The target is ThiS from Alphaproteobacteria, a small sulfur carrier protein of thiamine biosynthesis. The site lies along its β-strands and adjoining loops, where hydrophobic side chains sit beside a cluster of charged ones.

Target sequence: MTLISTLGIVVHLLINGKDHDDLPDGLTVATLIAHLGLPERKIAVERNREVVPKSAYAETVLETNDVLEIIHFIGGG

Starting minibinder, 90 residues: SEEEELEIDIDEVARELLAHPGEPVVVPANPNPKLATRYAKLIIKKLRKDAKFADAEAALIKRGGRWRFIFLSDKGNVLTATLVPKGANQ

Folding the sequences together gives this model.
């Protein structure tokens, strides 16, 4: 019995320096943030060293091996 | 007292950020995390005096030995500063 890989379903991301496997395919920045339980208004997101503006969250499709930094805003105010 | 002076000029950094949106401002400094947070809070307080950044928030991360400060408005305007340690060449 050959192990069946679900090609195109598994997305590998490096998020805040940690590997994330077994993520749903077709994730955008917006759906990733929701999947992680994070609020959009309290964070900044860099994808591959570029800031992703909030207006682009829903249209930015994540690719395997993307490097994300999800950075919480300092202070509340 | 020798510890009262900040390593960087907060007003100058804020002024340069607003004058050159879209270009990272490079600042010679390598603060510890507590001082870096204090710098970011002081800088964003100055930035919030500008109408475009009145609702802006700050984020910071250290990568490759360098701090990067990110200042984001709700309207999507972005300003960045990179703090680069002094004496990289000896």
């Amino acid at each position: 019995m050959t192990l069946i890989s679900t090609l195109g379903i598994v997305v590998h991301l490096l998020i805040n320096g940690k590997d994330h496997d077994d993520l749903p395919d077709g994730l955008t920045v917006a759906t990733l943030i929701a999947h992680l339980g994070l609020p959009e208004r309290k964070i900044a997101v860099e994808r591959n060293r570029e800031v992703v503006p909030k207006s682009a969250y829903a249209e930015t499709v994540l690719e395997t091996n993307d490097v994300l930094e999800i950075i919480h805003f300092i202070g509340g105010g | 007292s020798e510890e009262e002076e900040l390593e960087i000029d907060i007003d100058e950094v804020a002024r340069e950020l607003l004058a050159h949106p879209g270009e990272p401002v490079v600042v010679p400094a390598n603060p510890n995390p507590k001082l870096a947070t204090r710098y970011a809070k002081l800088i964003i307080k100055k930035l919030r005096k500008d109408a475009k950044f009145a609702d802006a928030e700050a984020a910071l991360i250290k990568r490759g030995g360098r701090w990067r400060f990110i200042f984001l408005s709700d309207k999507g305007n972005v300003l960045t500063a990179t703090l680069v340690p002094k004496g990289a060449n000896q």

All structures and outcomes here are computational predictions, and real binding may differ.

At the start, binder strand 2 runs along target E69, I71, F73 and I74. Strands 3 and 4 meet target E46 and V51, and helix 2 touches target I74.

In the first step, E57L+R63M is predicted to weaken binding sharply. Binder E57 lies against target F73, while binder R63 forms salt bridges with target E46 and E69. Methionine cannot keep those bridges, a plausible cost, but the variant cannot be placed reliably on the target. The starting design is retained.

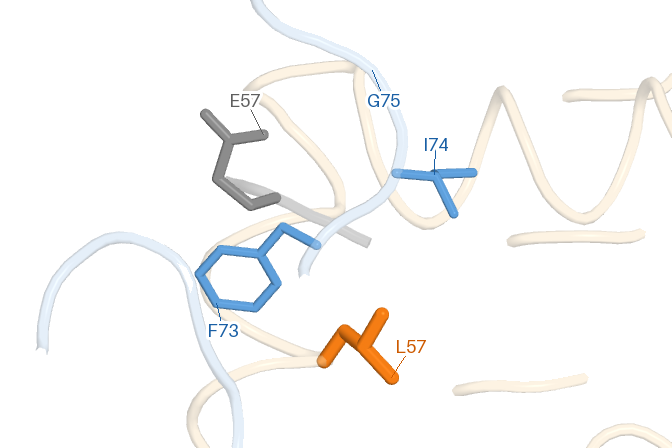
Binder change E57L, overlaid on the earlier pose, with the old side chain gray, the new one orange and target F73, I74 and G75 blue. In every panel, a dashed line is a polar contact in that particular model; only those that persist from model to model count as bonds in the text.

A58V+I61V is also expected to weaken binding greatly. Binder A58 shares a backbone hydrogen bond with target I74, and binder I61 rests on target E69 and I71. Valine adds bulk at the first position and shortens reach at the second. With no dependable pose, either could be responsible.

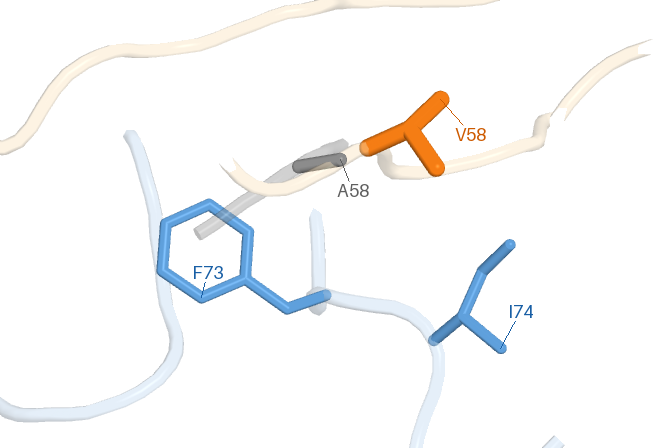
Binder change A58V beside target F73 and I74.

For A40F+I61T, the prediction is much weaker binding and an uncertain placement. Binder A40, in helix 2, only grazes target I74, and a phenyl ring may not fit there. Threonine at 61 offers target I71 a smaller, more polar surface than isoleucine.

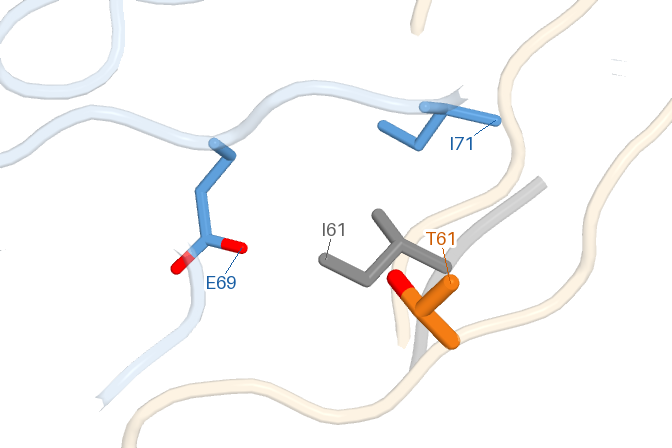
Binder change I61T beside target E69 and I71.

L60M+R63S markedly weakens predicted binding. Binder L60, which contacts target I74, becomes more flexible, while serine lacks the length and charge that let binder R63 pair with target E46 and E69. No clear bound arrangement emerges to separate these effects.

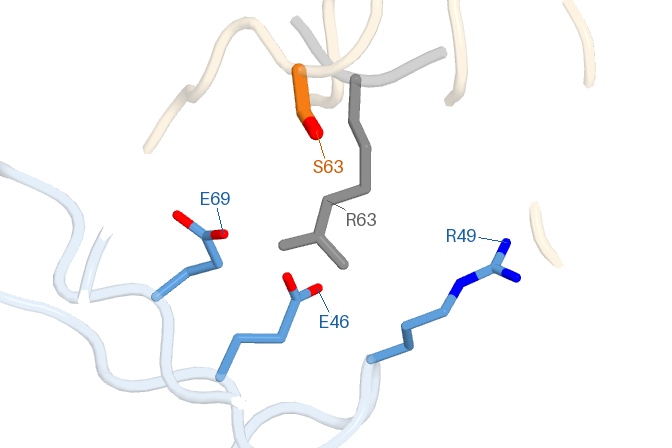
Binder change R63S near target E46, R49 and E69.

A58W+R68W is computed to weaken binding severely, leaving the complex poorly defined. One tryptophan may crowd the backbone pairing with target I74. The other removes the charge through which binder R68, on strand 3, engages target E46.

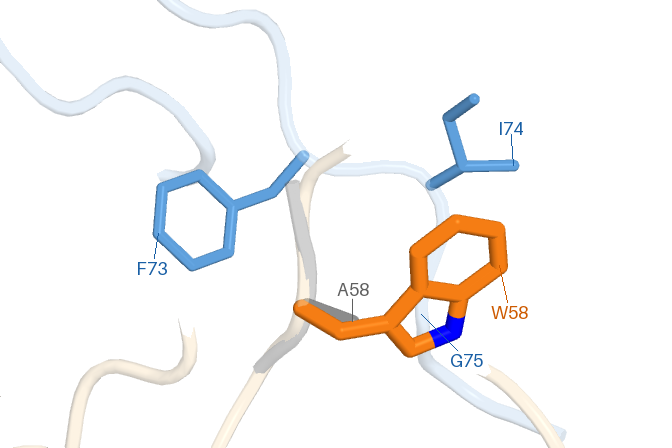
Binder change A58W beside target F73, I74 and G75.

A59S+L60I is predicted to weaken binding. Serine puts a hydroxyl where the methyl of binder A59 meets target I71 and F73, a nonpolar setting that may suit it poorly. Isoleucine reshapes the side chain facing target I74. The new contacts are uncertain, and the starting design remains the best design so far.

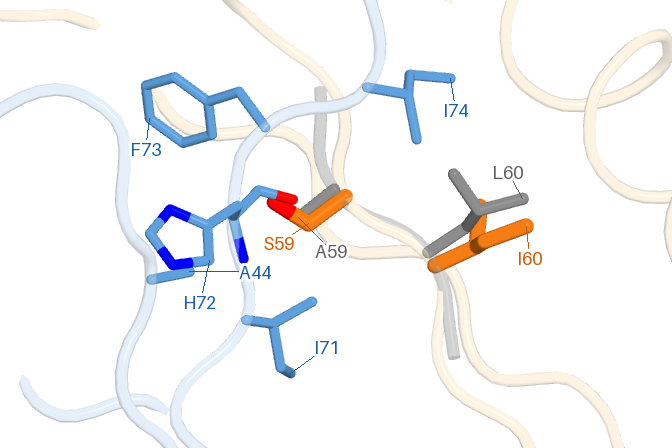
Binder changes A59S+L60I with target I71, F73 and I74.

L60V+L72E is predicted to strengthen binding greatly. Binder V60 keeps the contact with target I74, using a smaller side chain well suited to strands. On strand 3, binder L72 touches only target F73, whereas E72 keeps that contact and also lies against target K54, pairing with its charge and hydrogen bonding to its backbone. Elsewhere, binder D74 gains a salt bridge with target R41, and binder V78 reaches target P53. The new polar anchoring probably helps, although neither change is tested alone. Both are carried forward.

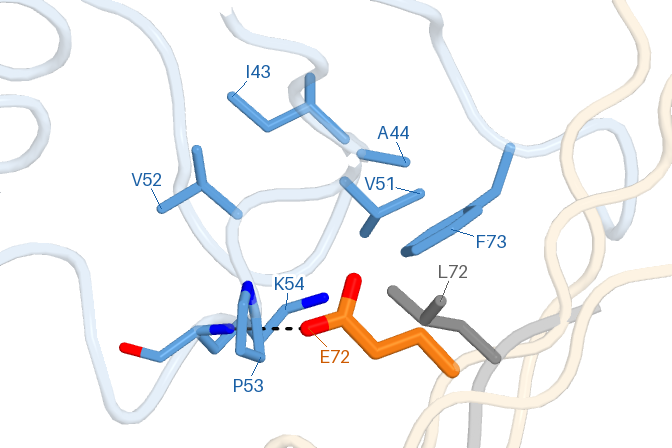
Binder change L72E among target P53, K54 and F73.

Against this new design, K41F+E72W weakens modelled binding substantially and gives no trustworthy pose. Binder K41, in helix 2, leans on target I74, where a rigid ring may fit less easily. Tryptophan at 72 cannot form the salt bridge with target K54.

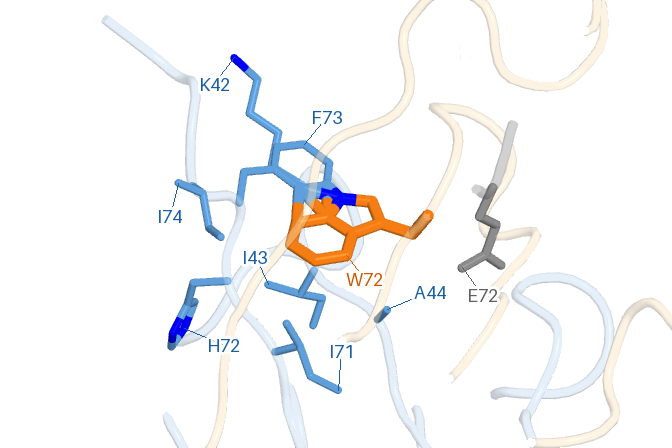
Binder change E72W near target I43, A44 and F73.

A59I+V78L is expected to weaken binding by a wide margin. Binder A59 fits against target I71 and F73, and binder V78, on strand 4, against target V51 and P53. Both replacements are hydrophobic but larger, which suggests crowding, though the geometry is unresolved.

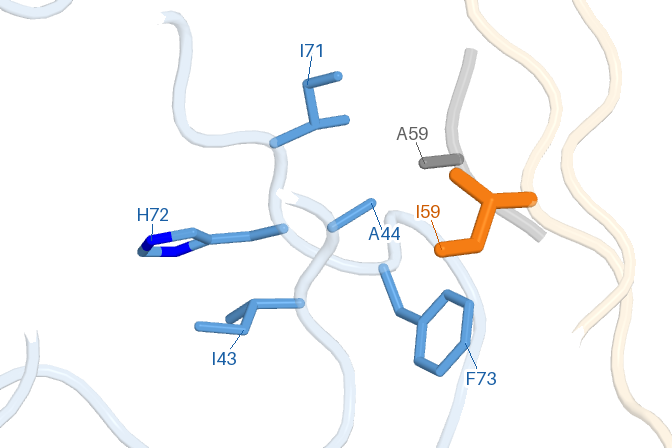
Binder change A59I beside target A44, I71 and F73.

With A59L+D74S, predicted binding is again far weaker and the placement doubtful. Leucine may overfill the space beside target I71 and F73, while serine removes the binder loop charge that pairs with target R41.

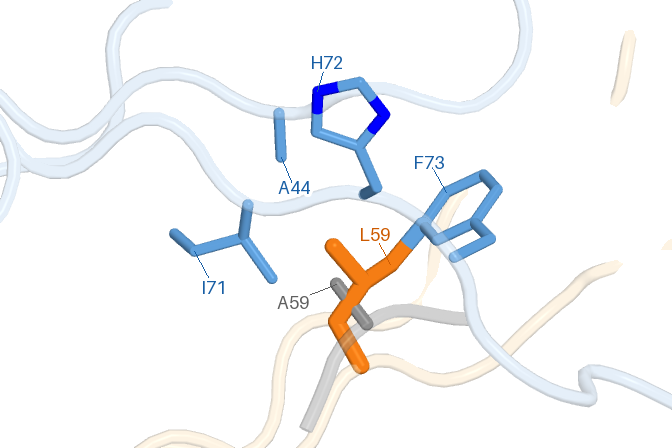
Binder change A59L beside target A44, I71 and F73.

E57L+R63D is computed to weaken binding heavily, with no settled pose. Binder R63 pairs with target E46 despite the like charge of target R49 nearby. Aspartate might suit that arginine, but it gives up the existing bridge and could repel the glutamate. Leucine at 57, facing target F73, may also contribute.

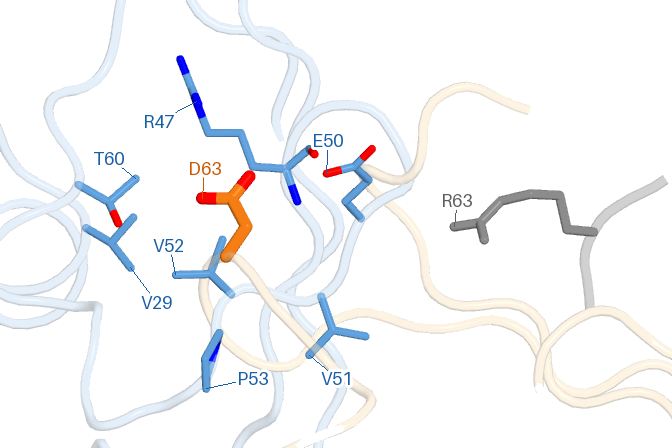
Binder change R63D, overlaid on the earlier pose, with target R47, E50 and V51.

P24T+E72Q is predicted to strengthen binding. Binder Q72 loses the salt bridge with target K54 and the contact with target F73, but still rests on the lysine and hydrogen bonds to its backbone. Binder D74 switches from target R41 to K54, perhaps making up for the lost charge. Binder loop position 24 has no stable target contact before or after, so the contacts do not clearly explain the gain. This becomes the best design so far.

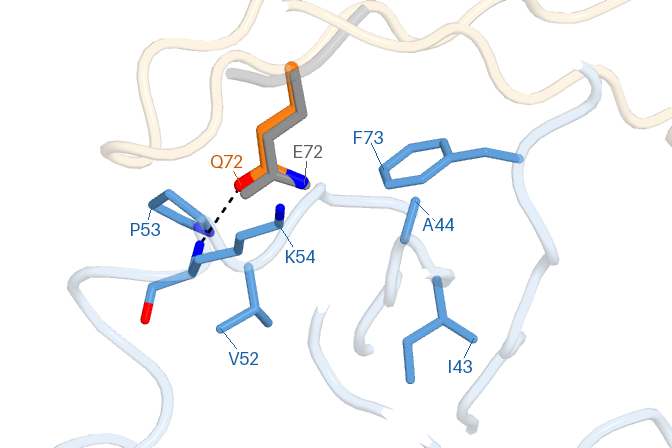
Binder change E72Q among target P53, K54 and F73.

A59P+R63Q strongly weakens predicted binding and leaves the new contacts undetermined. Proline lacks a backbone NH and may distort binder strand 2 where it crosses target I71 and F73. Glutamine at 63 is polar but cannot supply a salt bridge to target E46.

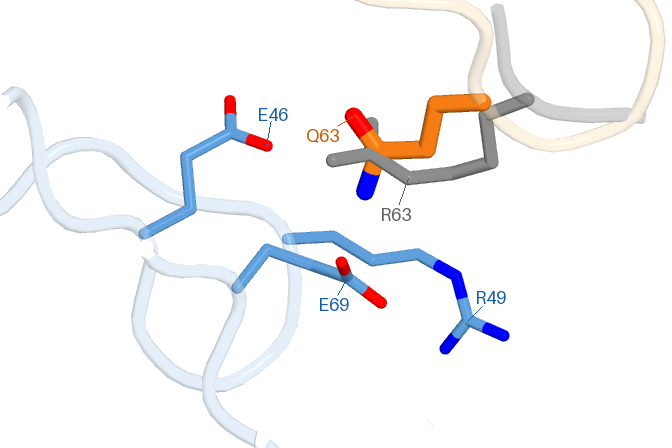
Binder change R63Q, overlaid on the earlier pose, near target E46, R49 and E69.

Much weaker binding is also predicted for R63I+R68M. Both binder arginines pair with target E46, and hydrophobic replacements would leave that carboxylate without these partners. This is a likely cause, although there is no reliable complex to inspect.

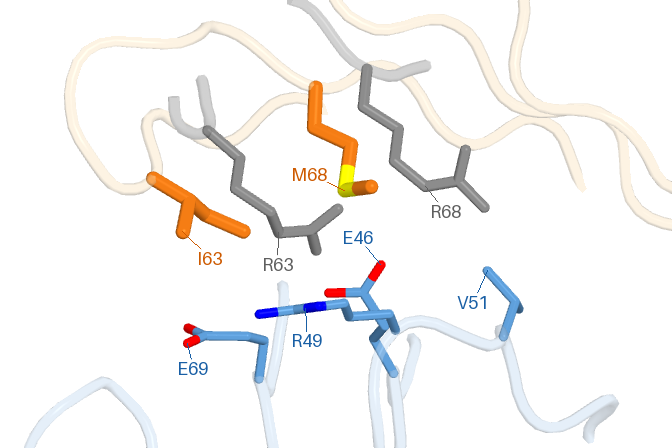
Binder changes R63I+R68M near target E46, R49, V51 and E69.

E57D+A81L is expected to weaken binding greatly. Binder D57 keeps the contact with target F73, touches target G75 and adds hydrogen bonds to the backbone of target G75 and G76. Binder position 81, on strand 4, has no consistent target contact in either form. The contacts do not explain the loss, though leucine might disturb the binder's own packing.

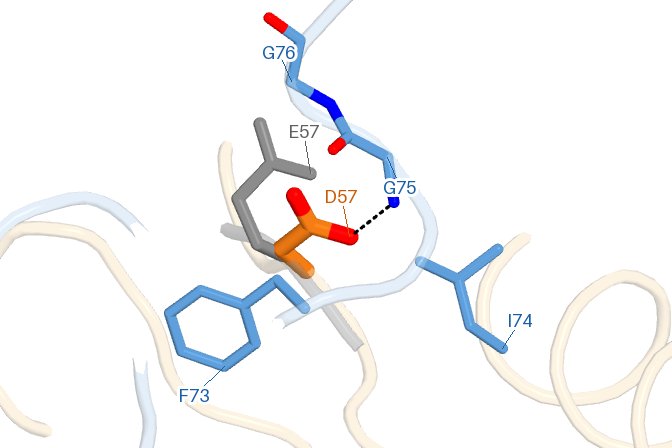
Binder change E57D beside target F73, I74, G75 and G76.

V60A+G87S sharply weakens computed binding, and the pose becomes uncertain. Alanine may be too short to cover target I74 as binder V60 does. Binder G87 lies in a loop without lasting target contact, so any effect there is probably indirect.

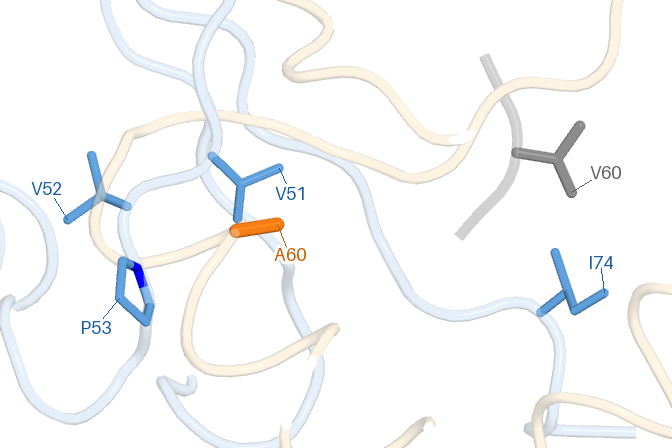
Binder change V60A, overlaid on the earlier pose, with target V51, V52, P53 and I74.

G64D+Q72E is predicted to strengthen binding. Binder G64, in the loop after strand 2, has no regular partner, whereas D64 forms a salt bridge with target R49 and may offset the repulsion between that residue and binder R63. Binder E72 keeps the packing and backbone hydrogen bond at target K54 and regains the salt bridge, while binder D74 loses its own to that lysine. The share of each change is unknown, and both are kept.

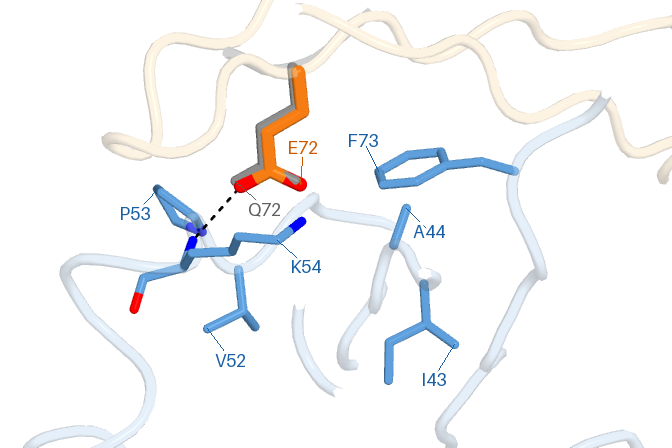
Binder change Q72E among target P53, K54 and F73.

The best design overall is P24T+L60V+G64D+L72E: SEEEELEIDIDEVARELLAHPGETVVVPANPNPKLATRYAKLIIKKLRKDAKFADAEAAVIKRDGRWRFIFESDKGNVLTATLVPKGANQ

It is predicted to bind far more strongly than the starting design, through a confidently modelled interface in which binder D74 again pairs with target R41.

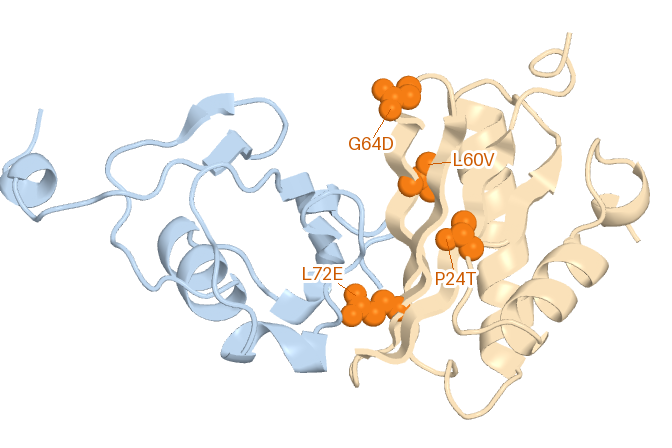
The final complex, with the target pale blue, the binder pale orange and side chains that differ from the start as orange spheres.

The predictions favor a closely fitted binder strand along target I71, F73 and I74. Binder A58 supplies backbone pairing, A59 a small nonpolar contact, and V60 and I61 branched hydrophobic cover, flanked by K41 and E57. Binder I70 and V78 extend the packing over target A44, V51 and P53.

Around this core, they favor complementary charge: binder arginines at 63 and 68 for target E46, and aspartates at 64 and 74 for target R49 and R41. Binder position 72 suits glutamate or glutamine, either of which reaches the backbone of target K54. Because changes come in pairs, individual preferences remain inferences. The predictions argue against enlarging binder positions 58 and 59, trimming 60 to alanine, shortening 61, placing a bulky aromatic at 72, or removing either arginine facing target E46.